# A minibinder on the helical face of an LprI family protein

The surface covered by the binder was a helical face of a lysozyme inhibitor LprI family protein from Massilia, where nonpolar patches lay among acidic and basic side chains. The binder was a 64-residue miniprotein with two helices. Every structure and binding outcome described here was computed, and none was measured.

Target sequence: MNRCTWIYGVAFAMLSTAAFAQSPRCTNDGTSFDSLRCEEDKLKEPEQSLNSAYTQLLANLEGSKAREGLIKAQREWIKFRDLDCDAKYELRPGASLQSWYKMNCRREHATQRAAQLRTWNSD

Starting binder sequence: PPPPVRSRDDLRLILIYLYYDEIDRAGREAMDENEDDENWWARYKARQDAAMARAKRRARALLG

Structure prediction before any mutation:
């Protein structure tokens, strides 16, 4: 039983890494468009994950009274995130890359919220 | 911490970071404009996506 579980788990992990290998390379091959696309994807990936998690959960709640509550909660979560990341921005006044701290803060929040939403109605 | 500037492509990344505050504000303003609308999320995301597309075009134009 344990040995079969071990073999099955390893195979499952390898399939997961293959999916990540399909992402565009974040290497500079001499074109500015490829490099910019790579950085755009790094900025967009957590936001796309959040959007997917929220819209899927909202659709799953069709006809439930919980749906209205989730819509309100998500709106308040955005307000909280903006205030939190605005505060992070102020930790490094005058820096030419001060916006990086806000952007990183938003990326961290998006990753965490997407995970919360994916398990929001599981029990 | 922010990545160090080592090349021309790193400069383009810095330009995107400098526009990120504007992108964030565009989304926040869209949300405040339609606070009671149940479809606020879709408009919020569309406003942010439009701002990001503009920032990407500006960065490419400045460096290309």
């Amino acid at each position: 039983m344990n040995r079969c579980t071990w073999i099955y788990g390893v195979a499952f992990a390898m399939l997961s890494t293959a999916a990540f290998a399909q992402s565009p390379r974040c290497t500079n091959d001499g074109t500015s468009f490829d490099s910019l696309r790579c950085e755009e994807d790094k900025l967009k990936e957590p936001e796309q994950s959040l959007n997917s998690a929220y819209t899927q959960l909202l659709a799953n709640l069709e006809g439930s009274k919980a749906r209205e509550g989730l819509i309100k909660a998500q709106r308040e979560w955005i307000k909280f995130r903006d205030l939190d990341c605005d505060a992070k921005y102020e930790l490094r006044p005058g820096a030419s890359l001060q916006s990086w701290y806000k952007m990183n803060c938003r990326r961290e929040h998006a990753t965490q919220r997407a995970a919360q939403l994916r398990t929001w109605n599981s029990d | 911490p922010p990545p160090p500037v080592r090349s021309r492509d790193d400069l383009r990344l810095i330009l995107i970071y400098l526009y990120y505050d504007e992108i964030d504000r565009a989304g926040r303003e869209a949300m405040d404009e339609n606070e009671d609308d149940e479809n606020w999320w879709a408009r919020y995301k569309a406003r942010q996506d439009a701002a990001m597309a503009r920032a990407k075009r500006r960065a490419r134009a400045l460096l290309g």

Each step mutated the working design, the best binder up to that point, and was judged against it.

## The central helix contacts and their flanks

In the first step, aspartate 21 to asparagine, the predicted bond with the target was about as strong as in the starting design, which was retained. A salt bridge to the target's Lys102 became a hydrogen bond as the pose shifted, suggesting that a neutral polar partner could serve there.

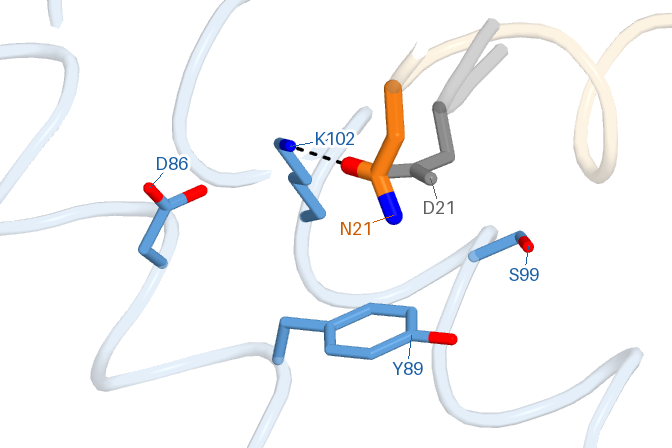
Aspartate 21 to asparagine near Asp86, Ser99 and Lys102, with the old side chain gray, the new one orange and target residues blue. Dashes in these pictures mark polar contacts in a single prediction; the text goes by what most predictions agree on, which may be fewer bonds.

For tyrosine 20 to arginine, the computed effect on binding was unfavorable. Tyrosine had lain against the target's Met103 and Arg106, hydrogen-bonding to the latter. Arginine kept Met103 and paired with Glu47, but that salt bridge apparently did not repay the loss of Arg106.

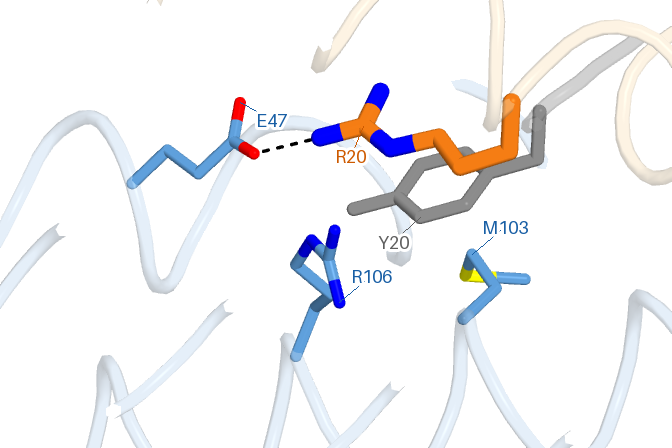
Tyrosine 20 to arginine, with target Glu47, Met103 and Arg106.

The variant combining aspartate 24 to proline, glutamate 35 to glutamine and tyrosine 44 to phenylalanine seemed, in the model, to bind far less strongly. No reliable placement emerged. Proline could have disrupted the helix while removing a salt bridge to the target's Arg106, and phenylalanine lacked the hydroxyl that had bonded to Arg81.

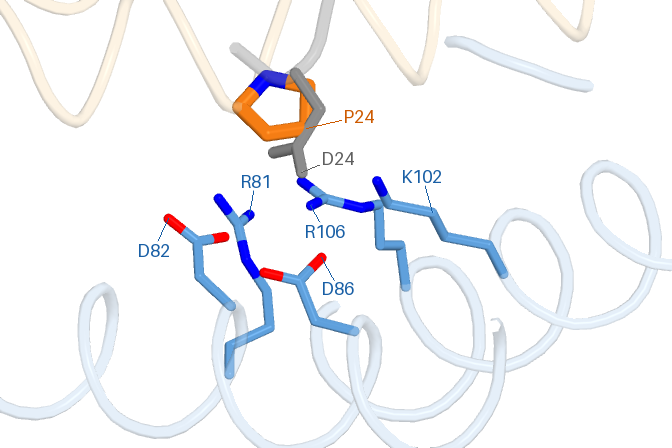
Aspartate 24 to proline, with target Asp82, Lys102 and Arg106.

With isoleucine 14 to leucine and tryptophan 41 to asparagine installed, the binder was expected to prove far inferior, and its position became uncertain. Ile14 had touched the target's Leu97, while Trp41 had covered Leu50, Tyr54, Gln74 and Ile78 and hydrogen-bonded to Asn51. Losing that broad ring was the likelier cause, though it was not tested alone.

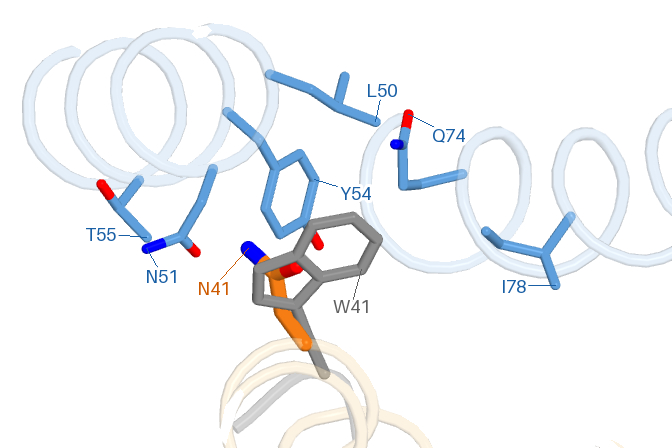
Tryptophan 41 to asparagine, overlaid on the earlier pose, with target Leu50, Asn51, Tyr54 and Ile78.

Tyrosine 20 to arginine, methionine 31 to threonine and glutamate 35 to lysine gave a variant that probably bound far less strongly, by prediction. Again it could not be placed with confidence. Short threonine may have failed to replace methionine across the target's Arg75, Ile78 and Lys79, and lysine may have been repelled by Arg75.

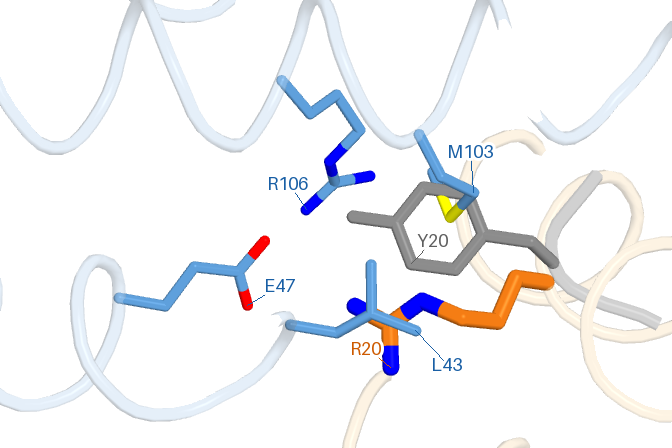
Tyrosine 20 to arginine, with target Leu43, Glu47, Met103 and Arg106.

Proline 2 to tyrosine with arginine 60 to tyrosine was predicted to roughly preserve affinity, and was not kept. Tyr2 only grazed the target where proline had rested on Leu97, Trp100 and Tyr101, while Tyr60 found a new contact with Leu36. Loss and gain may have cancelled.

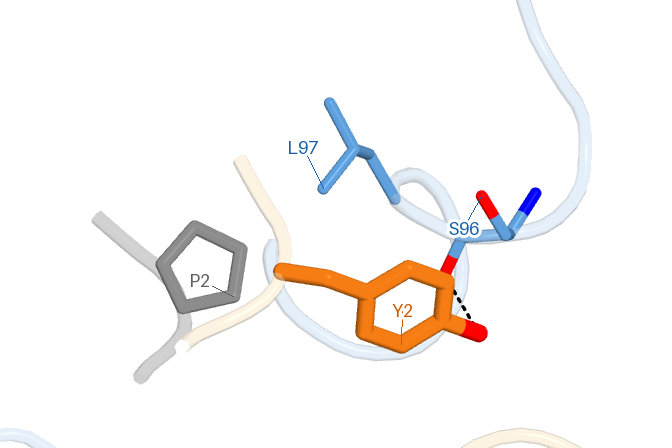
Proline 2 to tyrosine, with target Ser96 and Leu97.

With tyrosine 20 to glutamine, aspartate 21 to serine and arginine 28 to tyrosine, the modelled bond was weaker. Gln20 retained only the target's Met103, and Ser21 scarcely reached Lys102. Tyr28 hydrogen-bonded to Asp82, where arginine had formed salt bridges with Asp82 and Asp86. The lost charge pairing offered a plausible explanation.

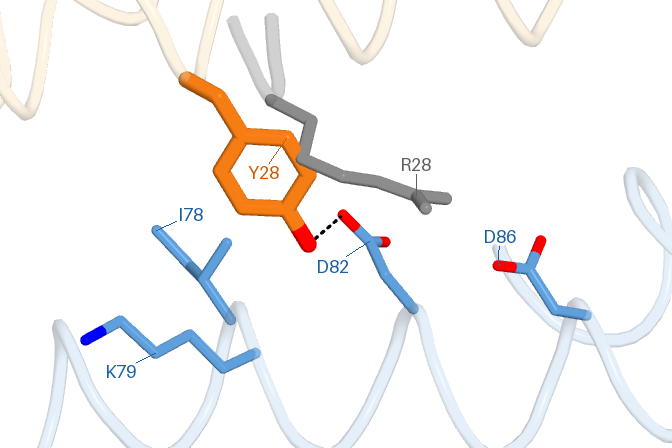
Arginine 28 to tyrosine, with target Lys79, Asp82 and Asp86.

## The second helix and the edges of the interface

For serine 7 to threonine with lysine 45 to arginine, the computed effect was favorable, and this variant became the working design. Position 7 made no lasting contact in either form. Arg45 kept the salt bridge to the target's Glu47 and now lay against that residue instead of Asn51. The pose shifted, bringing the binder's Asn34 and Asp36 to the target's Arg75. Arginine's broad charged group may have helped, but neither mutation was isolated.

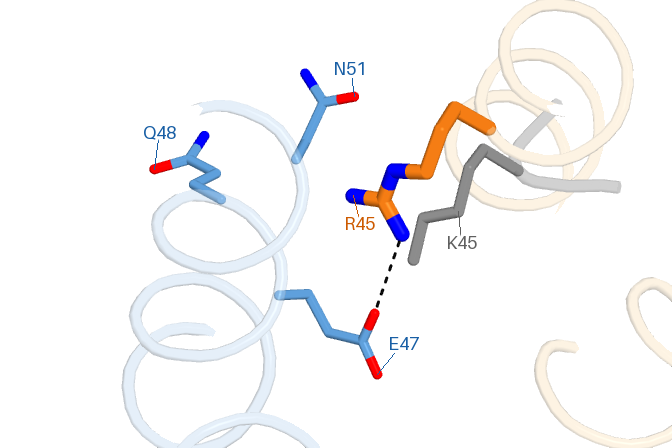
Lysine 45 to arginine, with target Glu47, Gln48 and Asn51.

The arginine 60 to glutamate variant appeared in the model to bind less strongly. In the shifted pose, arginine had leaned on the target's Phe33; glutamate found no stable partner, and the binder moved again. Nearby acidic target residues may have disfavored the new charge.

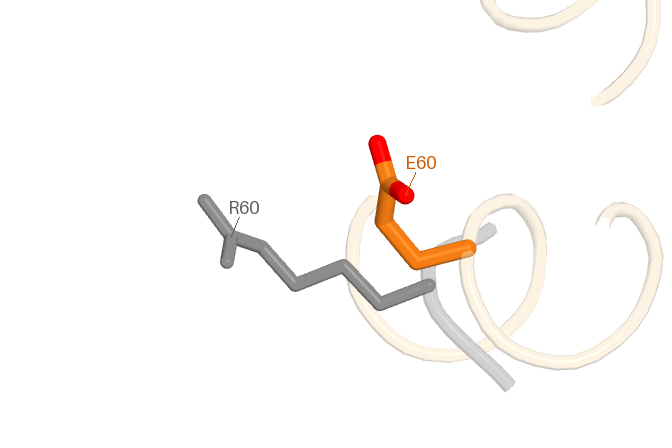
Arginine 60 to glutamate, with no target residue close enough to draw.

With aspartate 10 to glutamate installed, the binder was predicted to be inferior. Neither side chain held a persistent contact, so the interface did not explain the result.

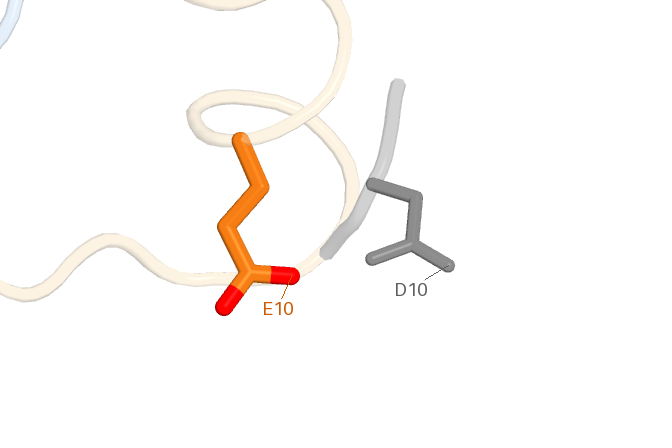
Aspartate 10 to glutamate, with no target residue near enough to show.

## Around the target's Trp100 and Met103

Proline 3 to leucine, arginine 12 to phenylalanine and tyrosine 20 to leucine produced a variant that the prediction suggested would bind less strongly. Phe12 gave up a hydrogen bond to the target's Ser35 but reached Leu36. Leu20 settled on Lys102 and Met103, without the bonds tyrosine had been making to Glu39 and Arg107. Leu3 left Trp100, and the binder's Pro2 also lost its hold, so release of the N-terminal loop may have mattered.

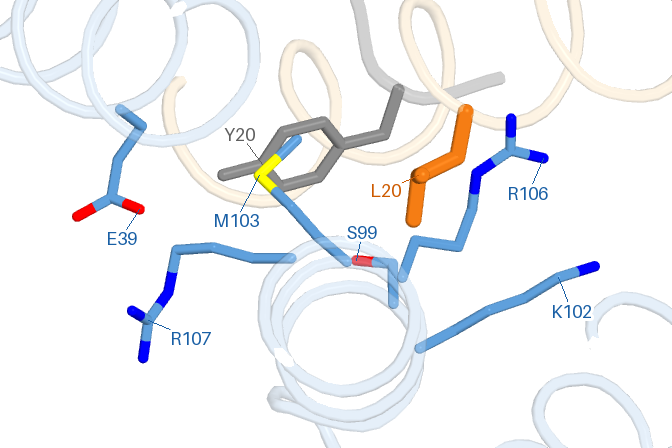
Tyrosine 20 to leucine, with target Glu39, Lys102, Met103 and Arg107.

Leucine 13 to isoleucine, aspartate 24 to alanine and tyrosine 44 to arginine were together predicted to reduce affinity sharply, leaving no trustworthy pose. Leu13 had touched the target's Leu97. Alanine could not maintain salt bridges to Lys102 and Arg106, and arginine would have put a positive charge where tyrosine had bonded to Arg81.

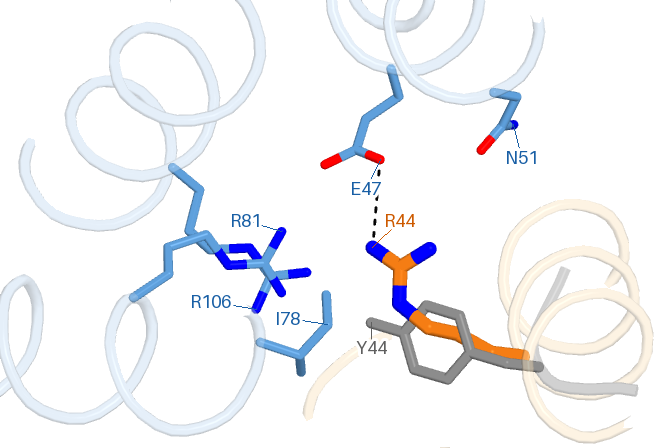
Tyrosine 44 to arginine, with target Ile78, Arg81 and Arg106.

In the variant with tyrosine 17 to phenylalanine and arginine 28 to glutamine, the computed bond was much weaker. Tyr17 had nestled against the target's Ser99 and Trp100, whereas phenylalanine only brushed Ser99. Gln28 lost the salt bridge to Asp86 and the contact with Asp82. Either loss could have contributed.

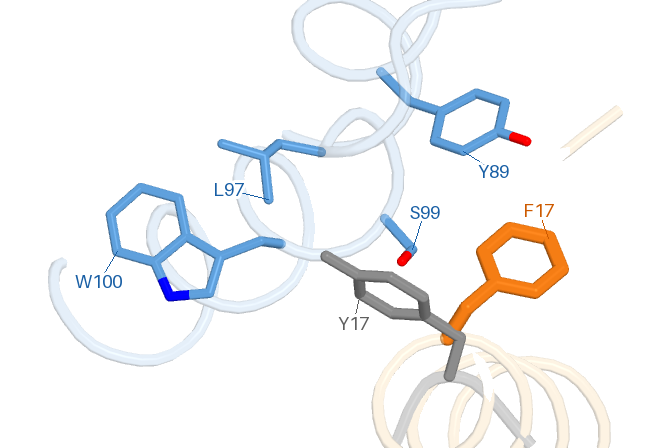
Tyrosine 17 to phenylalanine, with target Leu97, Ser99 and Trp100.

For proline 2 to alanine, isoleucine 16 to arginine and tyrosine 20 to phenylalanine, the predicted effect was strongly unfavorable. Ala2 lost the target's Leu97, and Arg16 hardly engaged the surface where isoleucine had fitted against Ser35 and Glu39. Phe20 covered Lys102, Met103 and Arg106 but made no hydrogen bonds. The blame could not be apportioned.

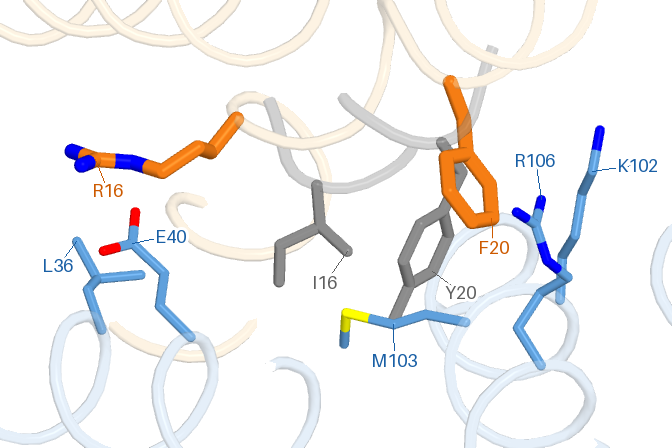
Tyrosine 20 to phenylalanine and isoleucine 16 to arginine, with target Leu36, Glu40, Met103 and Arg106.

The variant carrying tyrosine 17 to phenylalanine and arginine 45 to tyrosine seemed in the model to bind far less strongly. Phe17 again withdrew from the target's Trp100, while Tyr45 exchanged the Glu47 salt bridge for contact with Asn51. The repeated withdrawal hinted that the Tyr17 hydroxyl helped seat its ring.

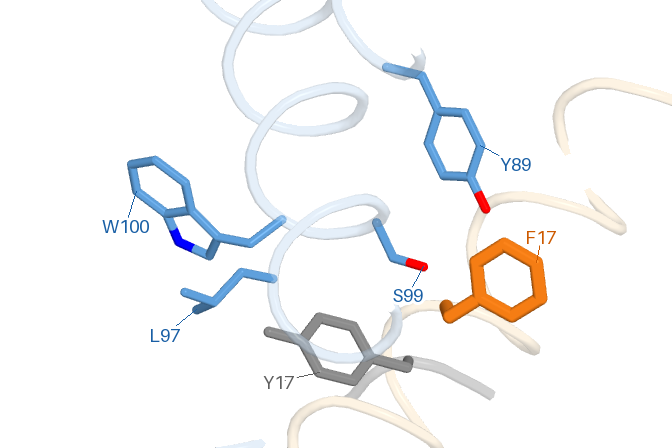
Tyrosine 17 to phenylalanine, with target Tyr89, Ser99 and Trp100.

## The charged patch around the target's Arg106

With arginine 12 to phenylalanine, tyrosine 20 to leucine and aspartate 24 to glutamine installed, the binder was predicted to be superior, and it became the working design. In a shifted pose, Phe12 lay on the target's Leu36 and Leu20 on Lys102 and Met103. Gln24 traded salt bridges for hydrogen bonds to Asp86 and Arg106, and rested against Asp82. An amide, able to donate and accept hydrogen bonds, plausibly suited these mixed charges. Phe12 and Leu20 had fared worse alongside Leu3, so keeping Pro3, adding Gln24, or both apparently made the difference.

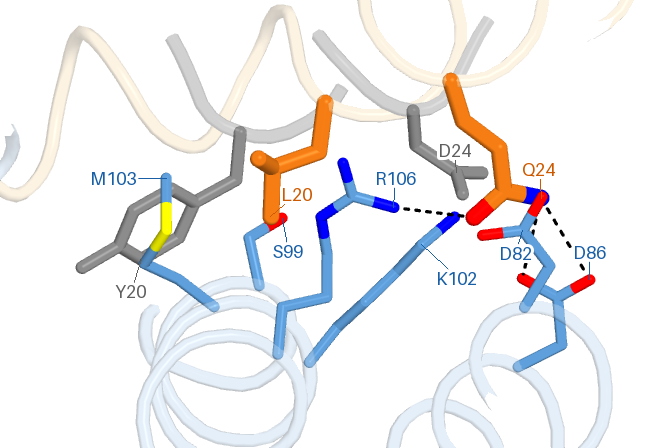
Tyrosine 20 to leucine and aspartate 24 to glutamine, with target Asp82, Asp86, Met103 and Arg106.

Aspartate 10 to glutamate, tried on this new background, probably bound about as strongly by prediction and was not adopted. Aspartate had skimmed the target's Phe33, while glutamate approached the like-charged Asp34. In neither test did the longer acid find a useful partner.

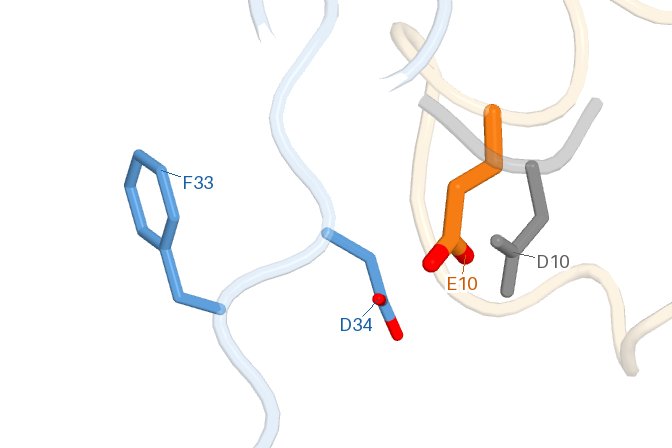
Aspartate 10 to glutamate, with target Phe33 and Asp34.

Leucine 20 to tyrosine, glutamine 24 to aspartate and arginine 45 to tyrosine were predicted to reduce affinity greatly. Tyr20 returned to the target's Met103 and Arg106. Asp24 regained its Arg106 salt bridge but sat near the like-charged Asp82, and Tyr45 again forfeited the salt bridge to Glu47. Poorer charge matching was a possible cause.

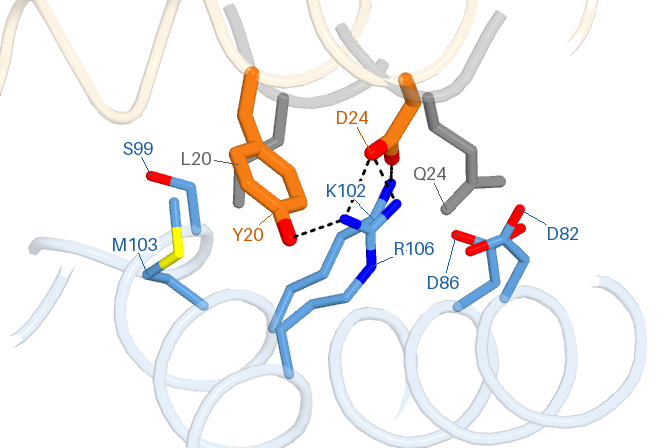
Glutamine 24 to aspartate and leucine 20 to tyrosine, with target Asp82, Met103 and Arg106.

In the glutamine 48 to glutamate variant, the modelled bond was stronger, and the mutation was kept. A hydrogen bond to the target's Arg106 gave way to salt bridges with both Arg81 and Arg106. These apparently outweighed the nearness of the target's Glu47 and the loss of the binder's Gln24 bond to Arg106.

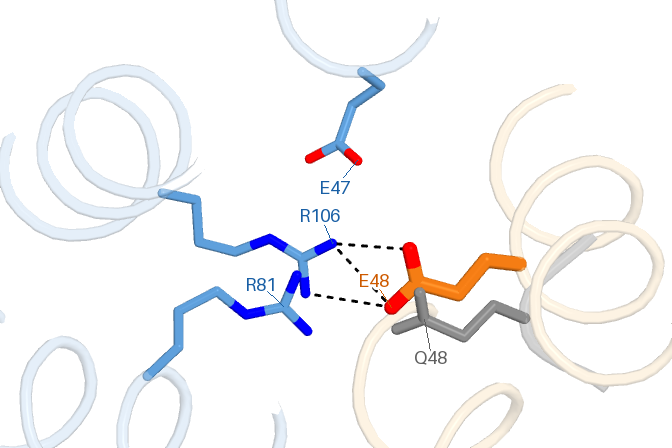
Glutamine 48 to glutamate, with target Glu47, Arg81 and Arg106.

## The interface as a whole

That variant was the best overall, with a confidently modelled interface and far better predicted binding than the start. It carried Thr7, Phe12, Leu20, Gln24, Arg45 and Glu48.

Final binder sequence: PPPPVRTRDDLFLILIYLYLDEIQRAGREAMDENEDDENWWARYRAREDAAMARAKRRARALLG

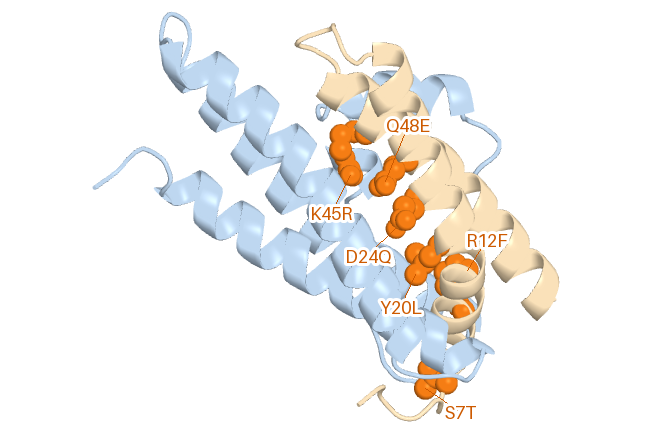
The final complex, with the target pale blue, the binder pale orange and side chains that differ from the start as orange spheres.

The predictions favored a binder that covered the target's nonpolar patches: Trp41 over Leu50 and Tyr54, Met31 and Tyr44 over Ile78, Tyr17 and the prolines at 2 and 3 at Trp100, Leu20 on Met103 and Phe12 on Leu36. Between them, they favored matched polar groups: Arg45 opposite Glu47, Arg28 opposite Asp82, neutral Gln24 between Asp86 and Lys102, and Glu48 between Arg81 and Arg106. Of the retained mutations, only Glu48 was tested alone.

The predictions disfavored arginine at binder position 20 and glutamate at 60. On the less certain evidence of combined mutations, they also argued against shrinking Trp41 or Met31, removing the hydroxyl of Tyr17 or Tyr44, putting proline at 24, and giving up the positive charge at 28 or 45.